Designing a nanobody against an ABM domain-containing protein

The target is an ABM domain-containing protein from bacteria.

Target sequence: MFALHVATVTDDYGRWHDAFAQAEGFRAGAGVTAYRVTRNLDDPTKVYVDLDFCAKEQAEHFIGVLQNIWDSNRSRCVARGHDRPQVREILDVHQYASSQHR
Starting nanobody, numbered sequentially along the chain: QVQLVESGGGLVQAGGSLKVSCAASGRFASLFSMAWFRQAPGKEREFVSGIDRDGTAYYADSVKGRFTISRDNTKNTVSLQMDSLKPEDTAVYYCAAVVAMPGPNLADDDVLYWGQGTQVTVSS

This is the structural model for those sequences.
């Protein structure tokens, strides 16, 4: 499994997220199996997205679509910039059960 | 990248019918929502019709009831059947690929890939 890591700078998370949400069906069809959106606590303009894929090639191909989206006027209205996307291999995932007693 | 090639334009008499088609090729071609825009001489390019990945169709009020959009994901083609054509439908028709919802509020700025356009001329 592979994660495509994306870093974006936005002054308005709500507007950025609305634009991000419009691509929900496209992400699912392109092979995204899950994603996470996180924000830097020390700089709330920095938003990070990890998009999970089963195959590395799917993640690499998705980079081309992201670059075209980022070149659009709509993207420039909600984001000031993007870091270079990185494809990372997922080596381990674990979720501890919330079985701690109350 | 995605390439879009329109075909099927031509000259037709008022009240006639014409079908324009758009062949999409490249990565993720079948995943985009697709739209038709048109531009008449001296006018701004305007939304005509759109279709999402699931086949939900959208129309501008000026063409609703006369135009029918469809897509064939097996062939990666989008077609616009234009019936009851009027002289005011004369324009260059452009195929467009988008990620946004392909409804009447779709703007030129939402378009990721454009075709080269096909001329439709409706004579009176």
């Amino acid at each position: 499994m592979f994660a495509l890591h994306v870093a974006t700078v936005t002054d308005d998370y709500g507007r950025w997220h609305d634009a991000f949400a419009q691509a929900e069906g496209f992400r699912a069809g392109a092979g995204v199996t899950a994603y996470r959106v996180t924000r830097n606590l020390d700089d709330p303009t920095k938003v990070y997205v990890d998009l999970d894929f089963c195959a590395k090639e799917q993640a690499e191909h998705f980079i081309g679509v992201l670059q075209n989206i980022w070149d659009s006027n709509r993207s420039r209205c909600v984001a000031r910039g993007h870091d270079r996307p990185q494809v990372r291999e997922i080596l381990d995932v674990h979720q501890y059960a919330s079985s701690q007693h109350r | 990248q995605v390439q879009l090639v329109e075909s099927g334009g031509g000259l037709v008499q008022a009240g006639g019918s014409l079908k324009v088609s758009c062949a999409a090729s490249g990565r993720f071609a079948s995943l985009f929502s697709m739209a038709w825009f048109r531009q008449a001489p001296g006018k701004e390019r305007e939304f005509v019709s759109g279709i999402d990945r699931d086949g939900t169709a959208y129309y501008a009020d000026s063409v609703k009831g006369r135009f029918t959009i469809s897509r064939d994901n097996t062939k990666n083609t989008v077609s616009l059947q234009m019936d009851s054509l009027k002289p005011e439908d004369t324009a260059v028709y452009y195929c467009a690929a988008v990620v946004a919802m392909p409804g009447p509020n779709l703007a030129d700025d939402d378009v990721l890939y454009w075709g080269q356009g096909t001329q439709v001329t409706v004579s009176s």

The complexes are modelled and the effects on binding are computed from those models; nothing here is measured.

1. The first design carries P102V, in CDR3. In the start, P102 has no steady contact with the target. P102V appears to improve binding to the target, by prediction. V102 now packs against the target's Q22, and nearby V99 and L112 also reach I69 and N68 respectively. A likely reason is that valine offers a flexible nonpolar side chain where proline's is tied back into a rigid ring. V102 is carried forward.

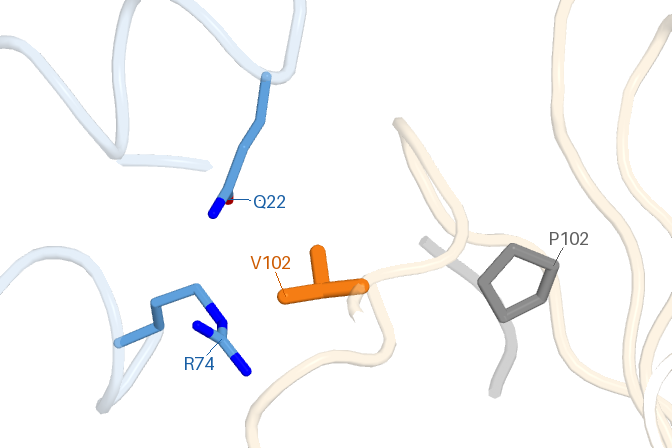
P102V beside target residues Q22 and R74, with the old side chain gray, the new one orange, the target's residues blue, and the old binder laid onto the new pose. Only one of the repeated predictions is pictured each time, with dashes for its possible hydrogen bonds; the text counts only contacts that most of the models share.

2. This design combines L31A in CDR1 with R53S in CDR2. L31 packs against the target's F26, G29 and A30, while R53 makes only slight contact with G25, F26 and G29. Should L31A and R53S be adopted, the target is predicted to be held more tightly. A31 keeps F26 and G29 but gives up A30, S53 just reaches G25, and A100 in CDR3 gains contact with Q22. Smaller side chains may let the binder sit more comfortably here, though the pair can't be separated. Both mutations are carried forward.

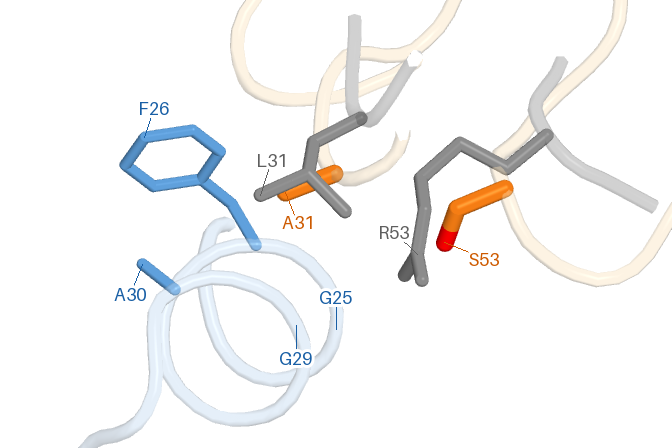
L31A and R53S beside target residues G25, F26, G29 and A30.

3. Three mutations come together: F28L in CDR1, with V99Y and V102H in CDR3. F28 packs on the target's F26, A30, H61, F62 and V65; V99 on F26 and I69; V102 on Q22 and R74. The triple variant's engagement with the target likely fades, according to the model. L28 holds only A30 and H61. Y99 keeps its contacts and adds A23, H102 keeps both of its own, and D109 no longer packs on N73. The smaller leucine covers less of the target, which may contribute, but the three changes can't be told apart. The best design so far keeps F28, V99 and V102.

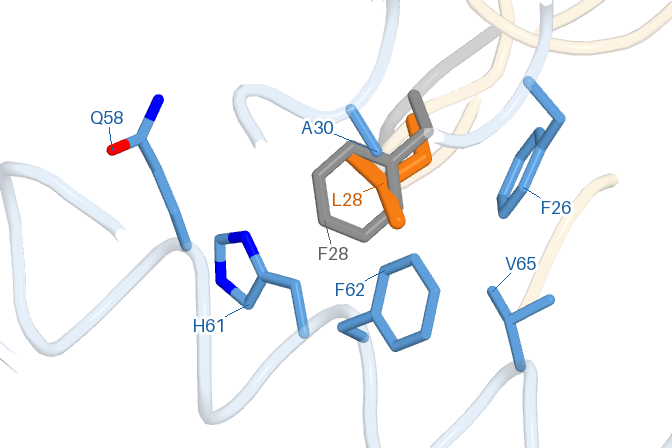
F28L beside target residues F26, A30, Q58, H61, F62 and V65.

4. Next come A31S and F32Y in CDR1 with Y113H in CDR3. A31 packs on the target's F26 and G29, F32 packs on F26, and Y113 hydrogen-bonds to N68. Against the target, this form is predicted to perform worse than the best design so far. S31 keeps its packing and adds a hydrogen bond to the backbone of G29, and Y32 still meets F26. H113, however, has little left of the N68 contact, and V102 loses Q22. The added bond evidently doesn't make up for the rest, but which mutation costs most is unclear. None is kept.

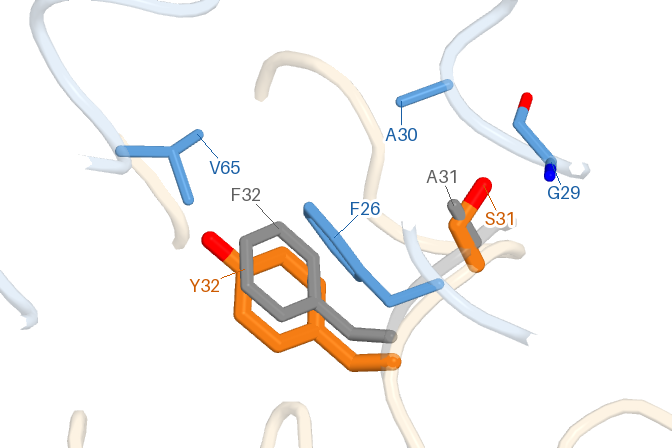
A31S and F32Y beside target residues F26, G29, A30 and V65.

5. This design pairs A100E with Y113L, both in CDR3. A100 packs on the target's Q22, and Y113 hydrogen-bonds to N68. Together, A100E and Y113L appear to impair binding to the target, with a large predicted loss. The model doesn't place the variant reliably enough for its new contacts to be read. Glutamate is larger than alanine and charged, so it may be hard to fit beside Q22, but Y113L could equally be involved. The best design so far is unchanged.

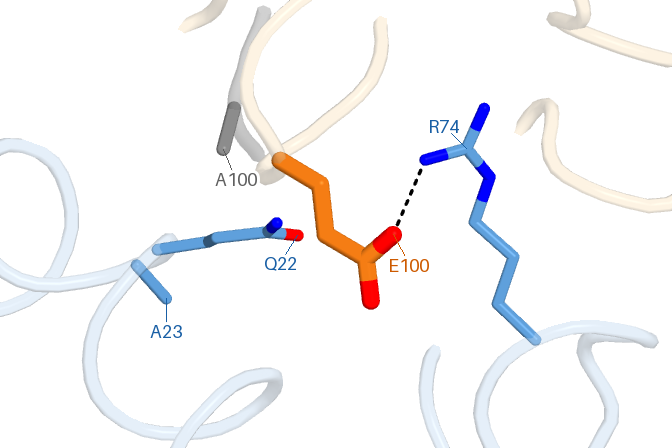
A100E beside target residues Q22, A23 and R74.

6. Here Y113F stands alone. Y113, near the end of CDR3, hydrogen-bonds to the target's N68. Should Y113F be adopted, the target is predicted to be held about equally tightly. F113 has no hydroxyl group, so the hydrogen bond goes, but its ring packs on N68 instead. The packing probably offsets the lost bond. With nothing gained overall, the best design so far keeps Y113.

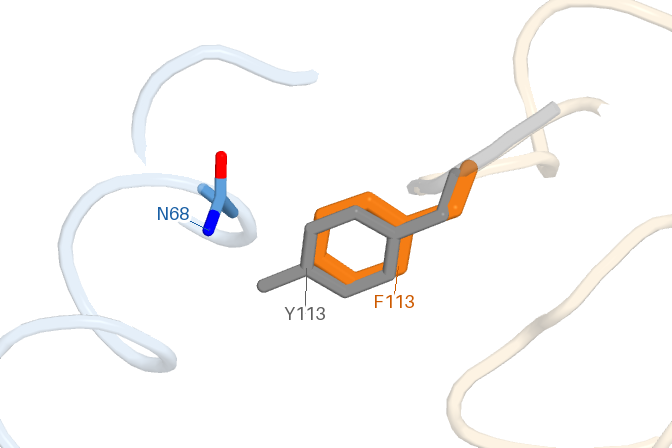
Y113F beside target residue N68.

7. Y113F returns, now with F28L in CDR1 and A107S in CDR3. F28 packs on the target's F26, A30, H61, F62 and V65, A107 has no steady contact, and Y113 hydrogen-bonds to N68. The F28L, A107S, Y113F variant's engagement with the target likely intensifies, by the model's estimate. L28 keeps F26, A30 and H61; S107 hydrogen-bonds to R74; F113 packs on N68. M101 now packs on Q22 and forms a backbone-to-backbone hydrogen bond with it, while A100 and V102 lose their packing there. Serine's hydroxyl supplies a polar contact that alanine can't, which may help. As Y113F alone is neutral, the gain probably involves F28L, A107S or the combination. All three are carried forward.

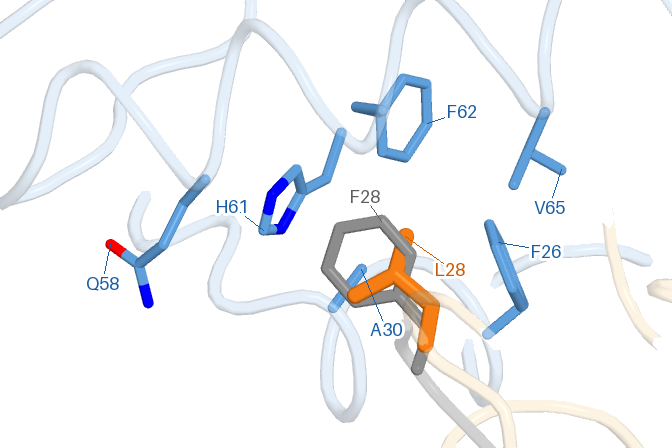
F28L beside target residues F26, A30, Q58, H61, F62 and V65.

8. This design has F32D in CDR1 and A100L in CDR3. F32 packs on the target's F26 and V65, and A100 lies at the edge of Q22. Against the target, the F32D, A100L form is predicted to perform far worse than the best design so far. No dependable new pose emerges, so the contacts of D32 and L100 stay unknown. A charged aspartate is a poor match for the nonpolar F26 and V65, a plausible cause, though A100L may share in it. F32 and A100 stay.

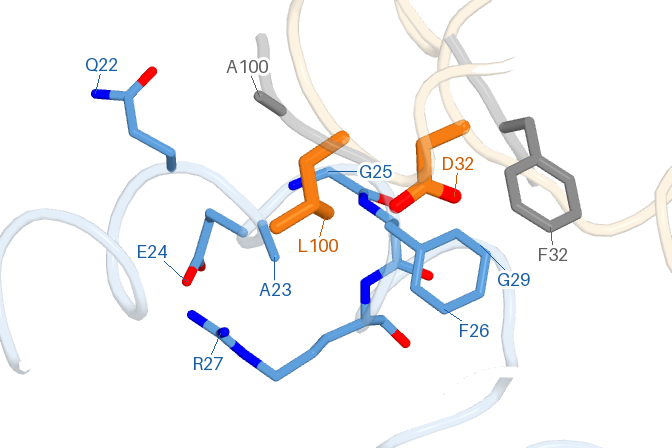
A100L and F32D near target residues Q22, A23, E24, G25, F26, R27 and G29, with the variant laid onto the earlier design's pose.

9. L106V is tested by itself. L106 is in CDR3 but has no steady contact with the target. L106V nevertheless appears to impair binding to the target, by prediction. V106 doesn't touch the target either; the changes are in its neighbors. M101 loses its packing on Q22, S107 its hydrogen bond to R74, and L112 its packing on N68. L106 may help support the loop from within, a role the smaller valine fills less well. L106 stays.

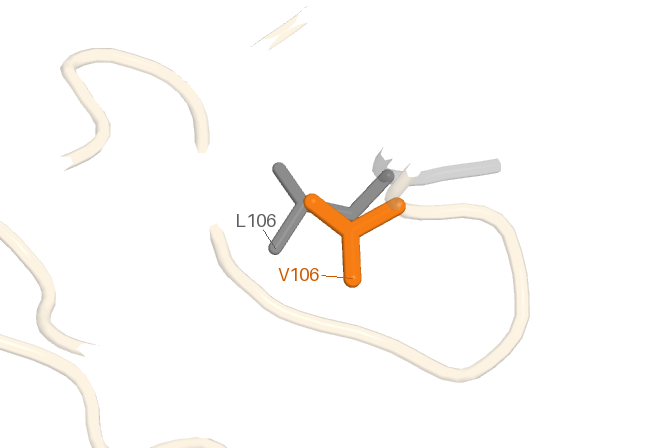
L106V, with no target residue close enough to be drawn.

10. F32M in CDR1 joins S107T and L112F in CDR3. F32 packs on the target's F26 and V65, S107 hydrogen-bonds to R74, and L112 packs on N68 and I69. Should these three be adopted, the target is predicted to be held much more weakly. M32 keeps only F26, T107 has no steady contact, and F112 trades N68 for S72 while keeping I69. L28 gains V65, but D109 stops packing on N73. The bulkier F112 may not fit the space leucine fills, although the other two mutations also cost contacts. The best design so far stands.

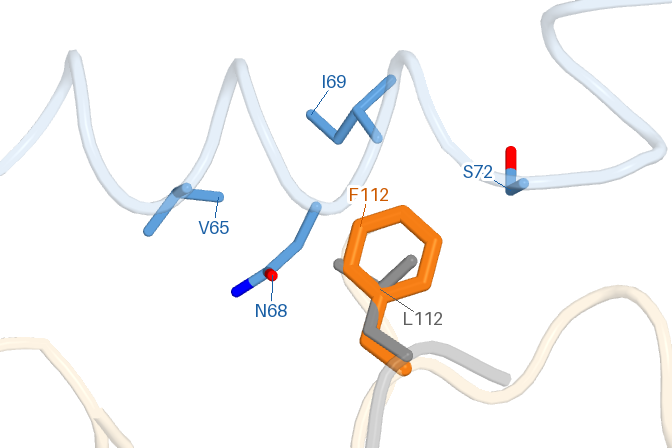
L112F beside target residues V65, N68, I69 and S72.

11. M101D is a lone change in CDR3. M101 packs on the target's Q22 and shares a backbone-to-backbone hydrogen bond with it. The M101D variant's engagement with the target likely fades, in the model's view. D101 keeps both contacts, adds packing on A23, and hydrogen-bonds to the backbone of G25. L28 and A31 also pick up V65 and A30. Against that, V99 loses A23, S107 loses its bond to R74, and L112 loses N68. The charged side chain's new contacts probably don't repay those losses. M101 stays.

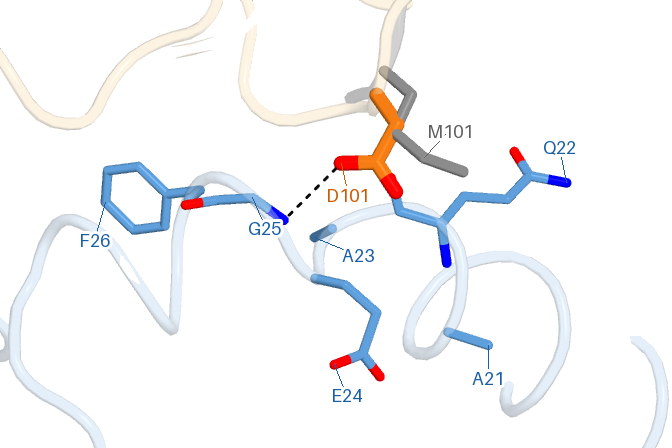
M101D beside target residues A21, Q22, A23, E24, G25 and F26.

12. Two CDR1 mutations come together, L28Y and F32S. L28 packs on the target's F26, A30 and H61, and F32 on F26 and V65. Against the target, the L28Y, F32S form is predicted to perform far worse than the best design so far. Y28 packs on F26, A30 and V65 and hydrogen-bonds to the backbone of F62, while S32 has only slight contact with F26. R27 gains a salt bridge with E57, and V102 gains Q22 and R74, but M101 loses both its contacts with Q22 and S107 its bond to R74. Serine is too small and polar to replace phenylalanine's nonpolar surface, a likely part of the loss. L28 and F32 stay.

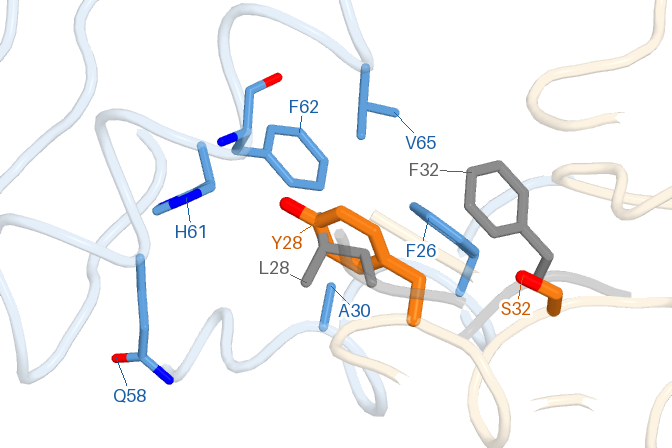
L28Y and F32S beside target residues F26, A30, Q58, H61, F62 and V65.

13. This design changes three neighbors in CDR3: D110Y, L112I and F113H. D110 forms a salt bridge with the target's R74, L112 packs on N68 and I69, and F113 packs on N68. The three together appear to impair binding to the target, with a large predicted loss. Y110 still packs on R74, and I112 and H113 keep the old packing partners. L28, A100 and V102 even gain contacts, but M101 loses its hold on Q22 and S107 its bond to R74. Tyrosine has no negative charge to pair with R74, which may matter most, though the set doesn't prove it. None is kept.

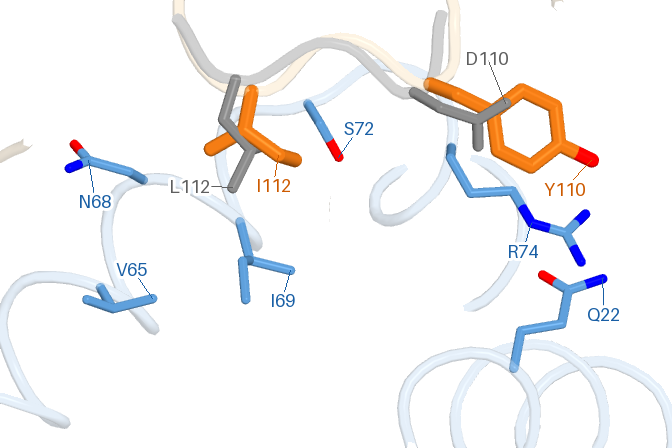
L112I and D110Y beside target residues Q22, V65, N68, I69, S72 and R74.

14. D110P changes the same CDR3 position alone. D110 forms a salt bridge with the target's R74. Should D110P be adopted, the target is predicted to be held much more weakly. P110 still packs on R74, but the salt bridge is gone. M101 also loses its packing on Q22, S107 its hydrogen bond to R74, and D109 its hydrogen bond to N73. Proline is uncharged and rigid, so it probably removes the charge pairing and disturbs the loop around it. D110 stays.

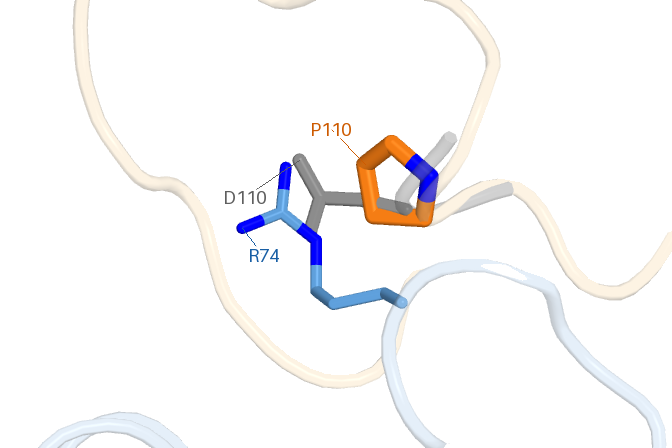
D110P beside target residue R74.

15. R27T in CDR1 is paired with V99I in CDR3. R27 packs on the target's H61, and V99 packs on A23, F26 and I69. The R27T, V99I variant's engagement with the target likely fades, by prediction. T27 and I99 keep all of those partners. The losses are elsewhere: M101 no longer packs on Q22, and S107 drops its bond to R74. The contacts at the two mutated positions don't explain the result, and the pair can't be separated. R27 and V99 stay.

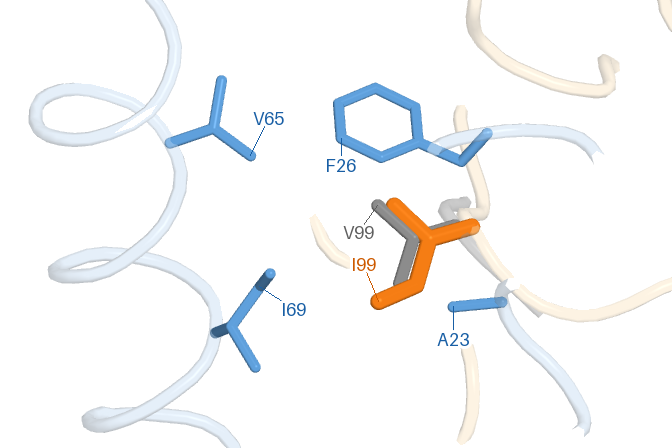
V99I beside target residues A23, F26, V65 and I69.

16. F32N in CDR1 comes with A100T in CDR3. F32 packs on the target's F26 and V65, and A100 just reaches Q22. Against the target, the F32N, A100T form is predicted to perform far worse than the best design so far. The modelled interface is too uncertain to say what N32 and T100 touch. Asparagine is polar and lacks an aromatic ring, so it probably suits F26 and V65 poorly; the share of A100T is unknown. The best design so far is unchanged.

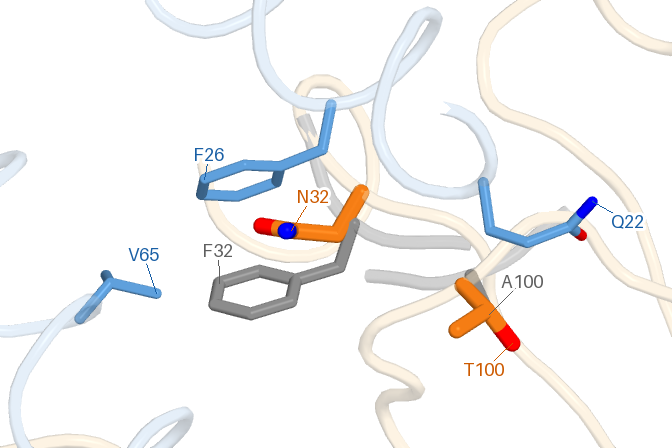
F32N and A100T near target residues Q22, F26 and V65, with the variant laid onto the earlier design's pose.

17. This design carries A31I and F32L in CDR1 and S107G in CDR3. A31 packs on the target's F26 and G29, F32 on F26 and V65, and S107 hydrogen-bonds to R74. The trio appears to impair binding to the target, again by a large predicted margin. The model gives no trustworthy placement for the new side chains. Glycine has no side chain to hydrogen-bond to R74, one probable cost, but isoleucine's extra bulk or the loss of the F32 ring could matter as much. None is kept.

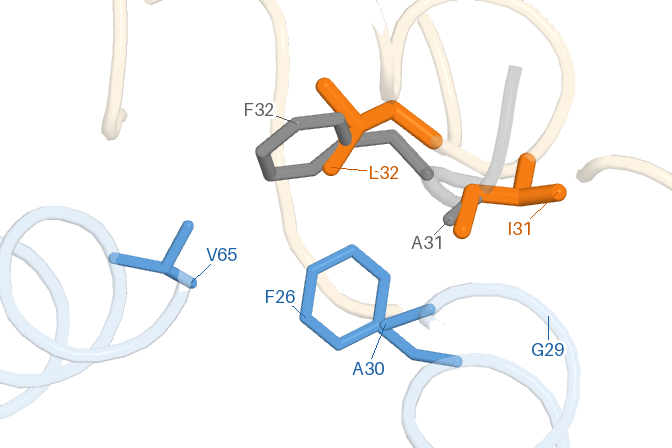
A31I and F32L beside target residues F26, G29, A30 and V65.

18. L28F and F32L in CDR1 are joined by A100V in CDR3. L28 packs on the target's F26, A30 and H61, F32 on F26 and V65, and A100 makes slight contact with Q22. Should L28F, F32L and A100V be adopted, the target is predicted to be held much more weakly. F28 reaches F62 and V65 as well as the old partners, and V100 packs on Q22. L32, though, keeps only F26, M101 loses both its contacts with Q22, and S107 loses R74. Extra packing at 28 and 100 evidently doesn't compensate; the missing ring at 32 may be one reason. The best design so far stands.

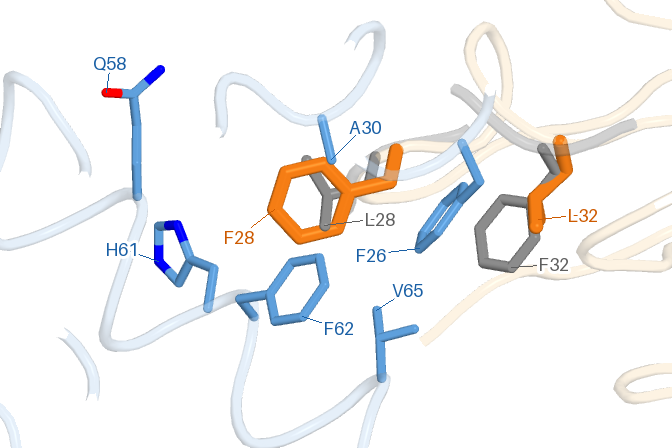
L28F and F32L beside target residues F26, A30, Q58, H61, F62 and V65.

The overall best is therefore the design from paragraph 7, with F28L, L31A, R53S, P102V, A107S and Y113F. It is predicted to bind far better than the start, and its modelled interface is held with moderate confidence.

Final sequence: QVQLVESGGGLVQAGGSLKVSCAASGRLASAFSMAWFRQAPGKEREFVSGIDSDGTAYYADSVKGRFTISRDNTKNTVSLQMDSLKPEDTAVYYCAAVVAMVGPNLSDDDVLFWGQGTQVTVSS

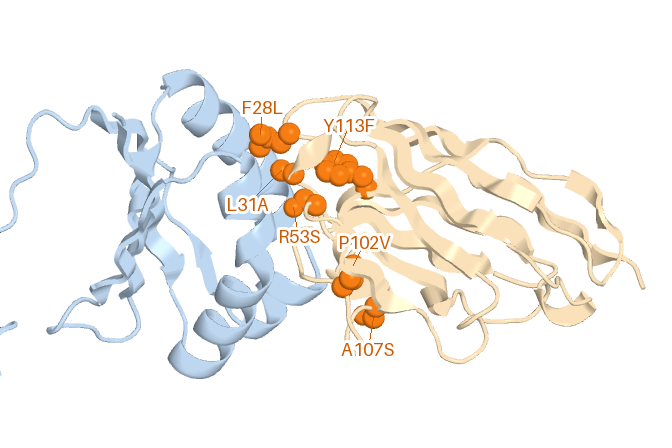
The whole final complex, with the target pale blue, the binder pale orange, and the side chains that differ from the start shown as orange spheres.

What this target wants from a binder, as far as the predictions go, is a nonpolar CDR1 patch beside a CDR3 that mixes nonpolar and polar contacts. In CDR1, they favor phenylalanine at 32, against the target's F26 and V65. Every replacement there comes in a losing set, though never alone, so the warning against polar, charged or ring-free side chains is strong but not isolated. Small alanine at 31 belongs to a winning pair, and leucine at 28 to a winning trio; L28 also appears in a losing set, so its own value is open.

In CDR3, the clearest advice is to keep D110, whose negative charge pairs with the target's R74: proline alone brings a large predicted loss. M101 and L106 are also best left alone, the latter even though it doesn't touch the target. Valine at 102 is favored over proline. Serine at 107 can hydrogen-bond to R74, and that bond is missing in many of the weaker designs. An aromatic ring at 113 suits N68, with tyrosine and phenylalanine about equal. V99 and L112 supply nonpolar packing, and their replacements appear only in losing sets. The same holds for larger side chains at 100, where alanine is the safer choice.

The broader lesson is that a new contact isn't a gain in itself. Several designs add packing or a hydrogen bond and are still predicted to bind worse, often when M101 or S107 loses its hold elsewhere.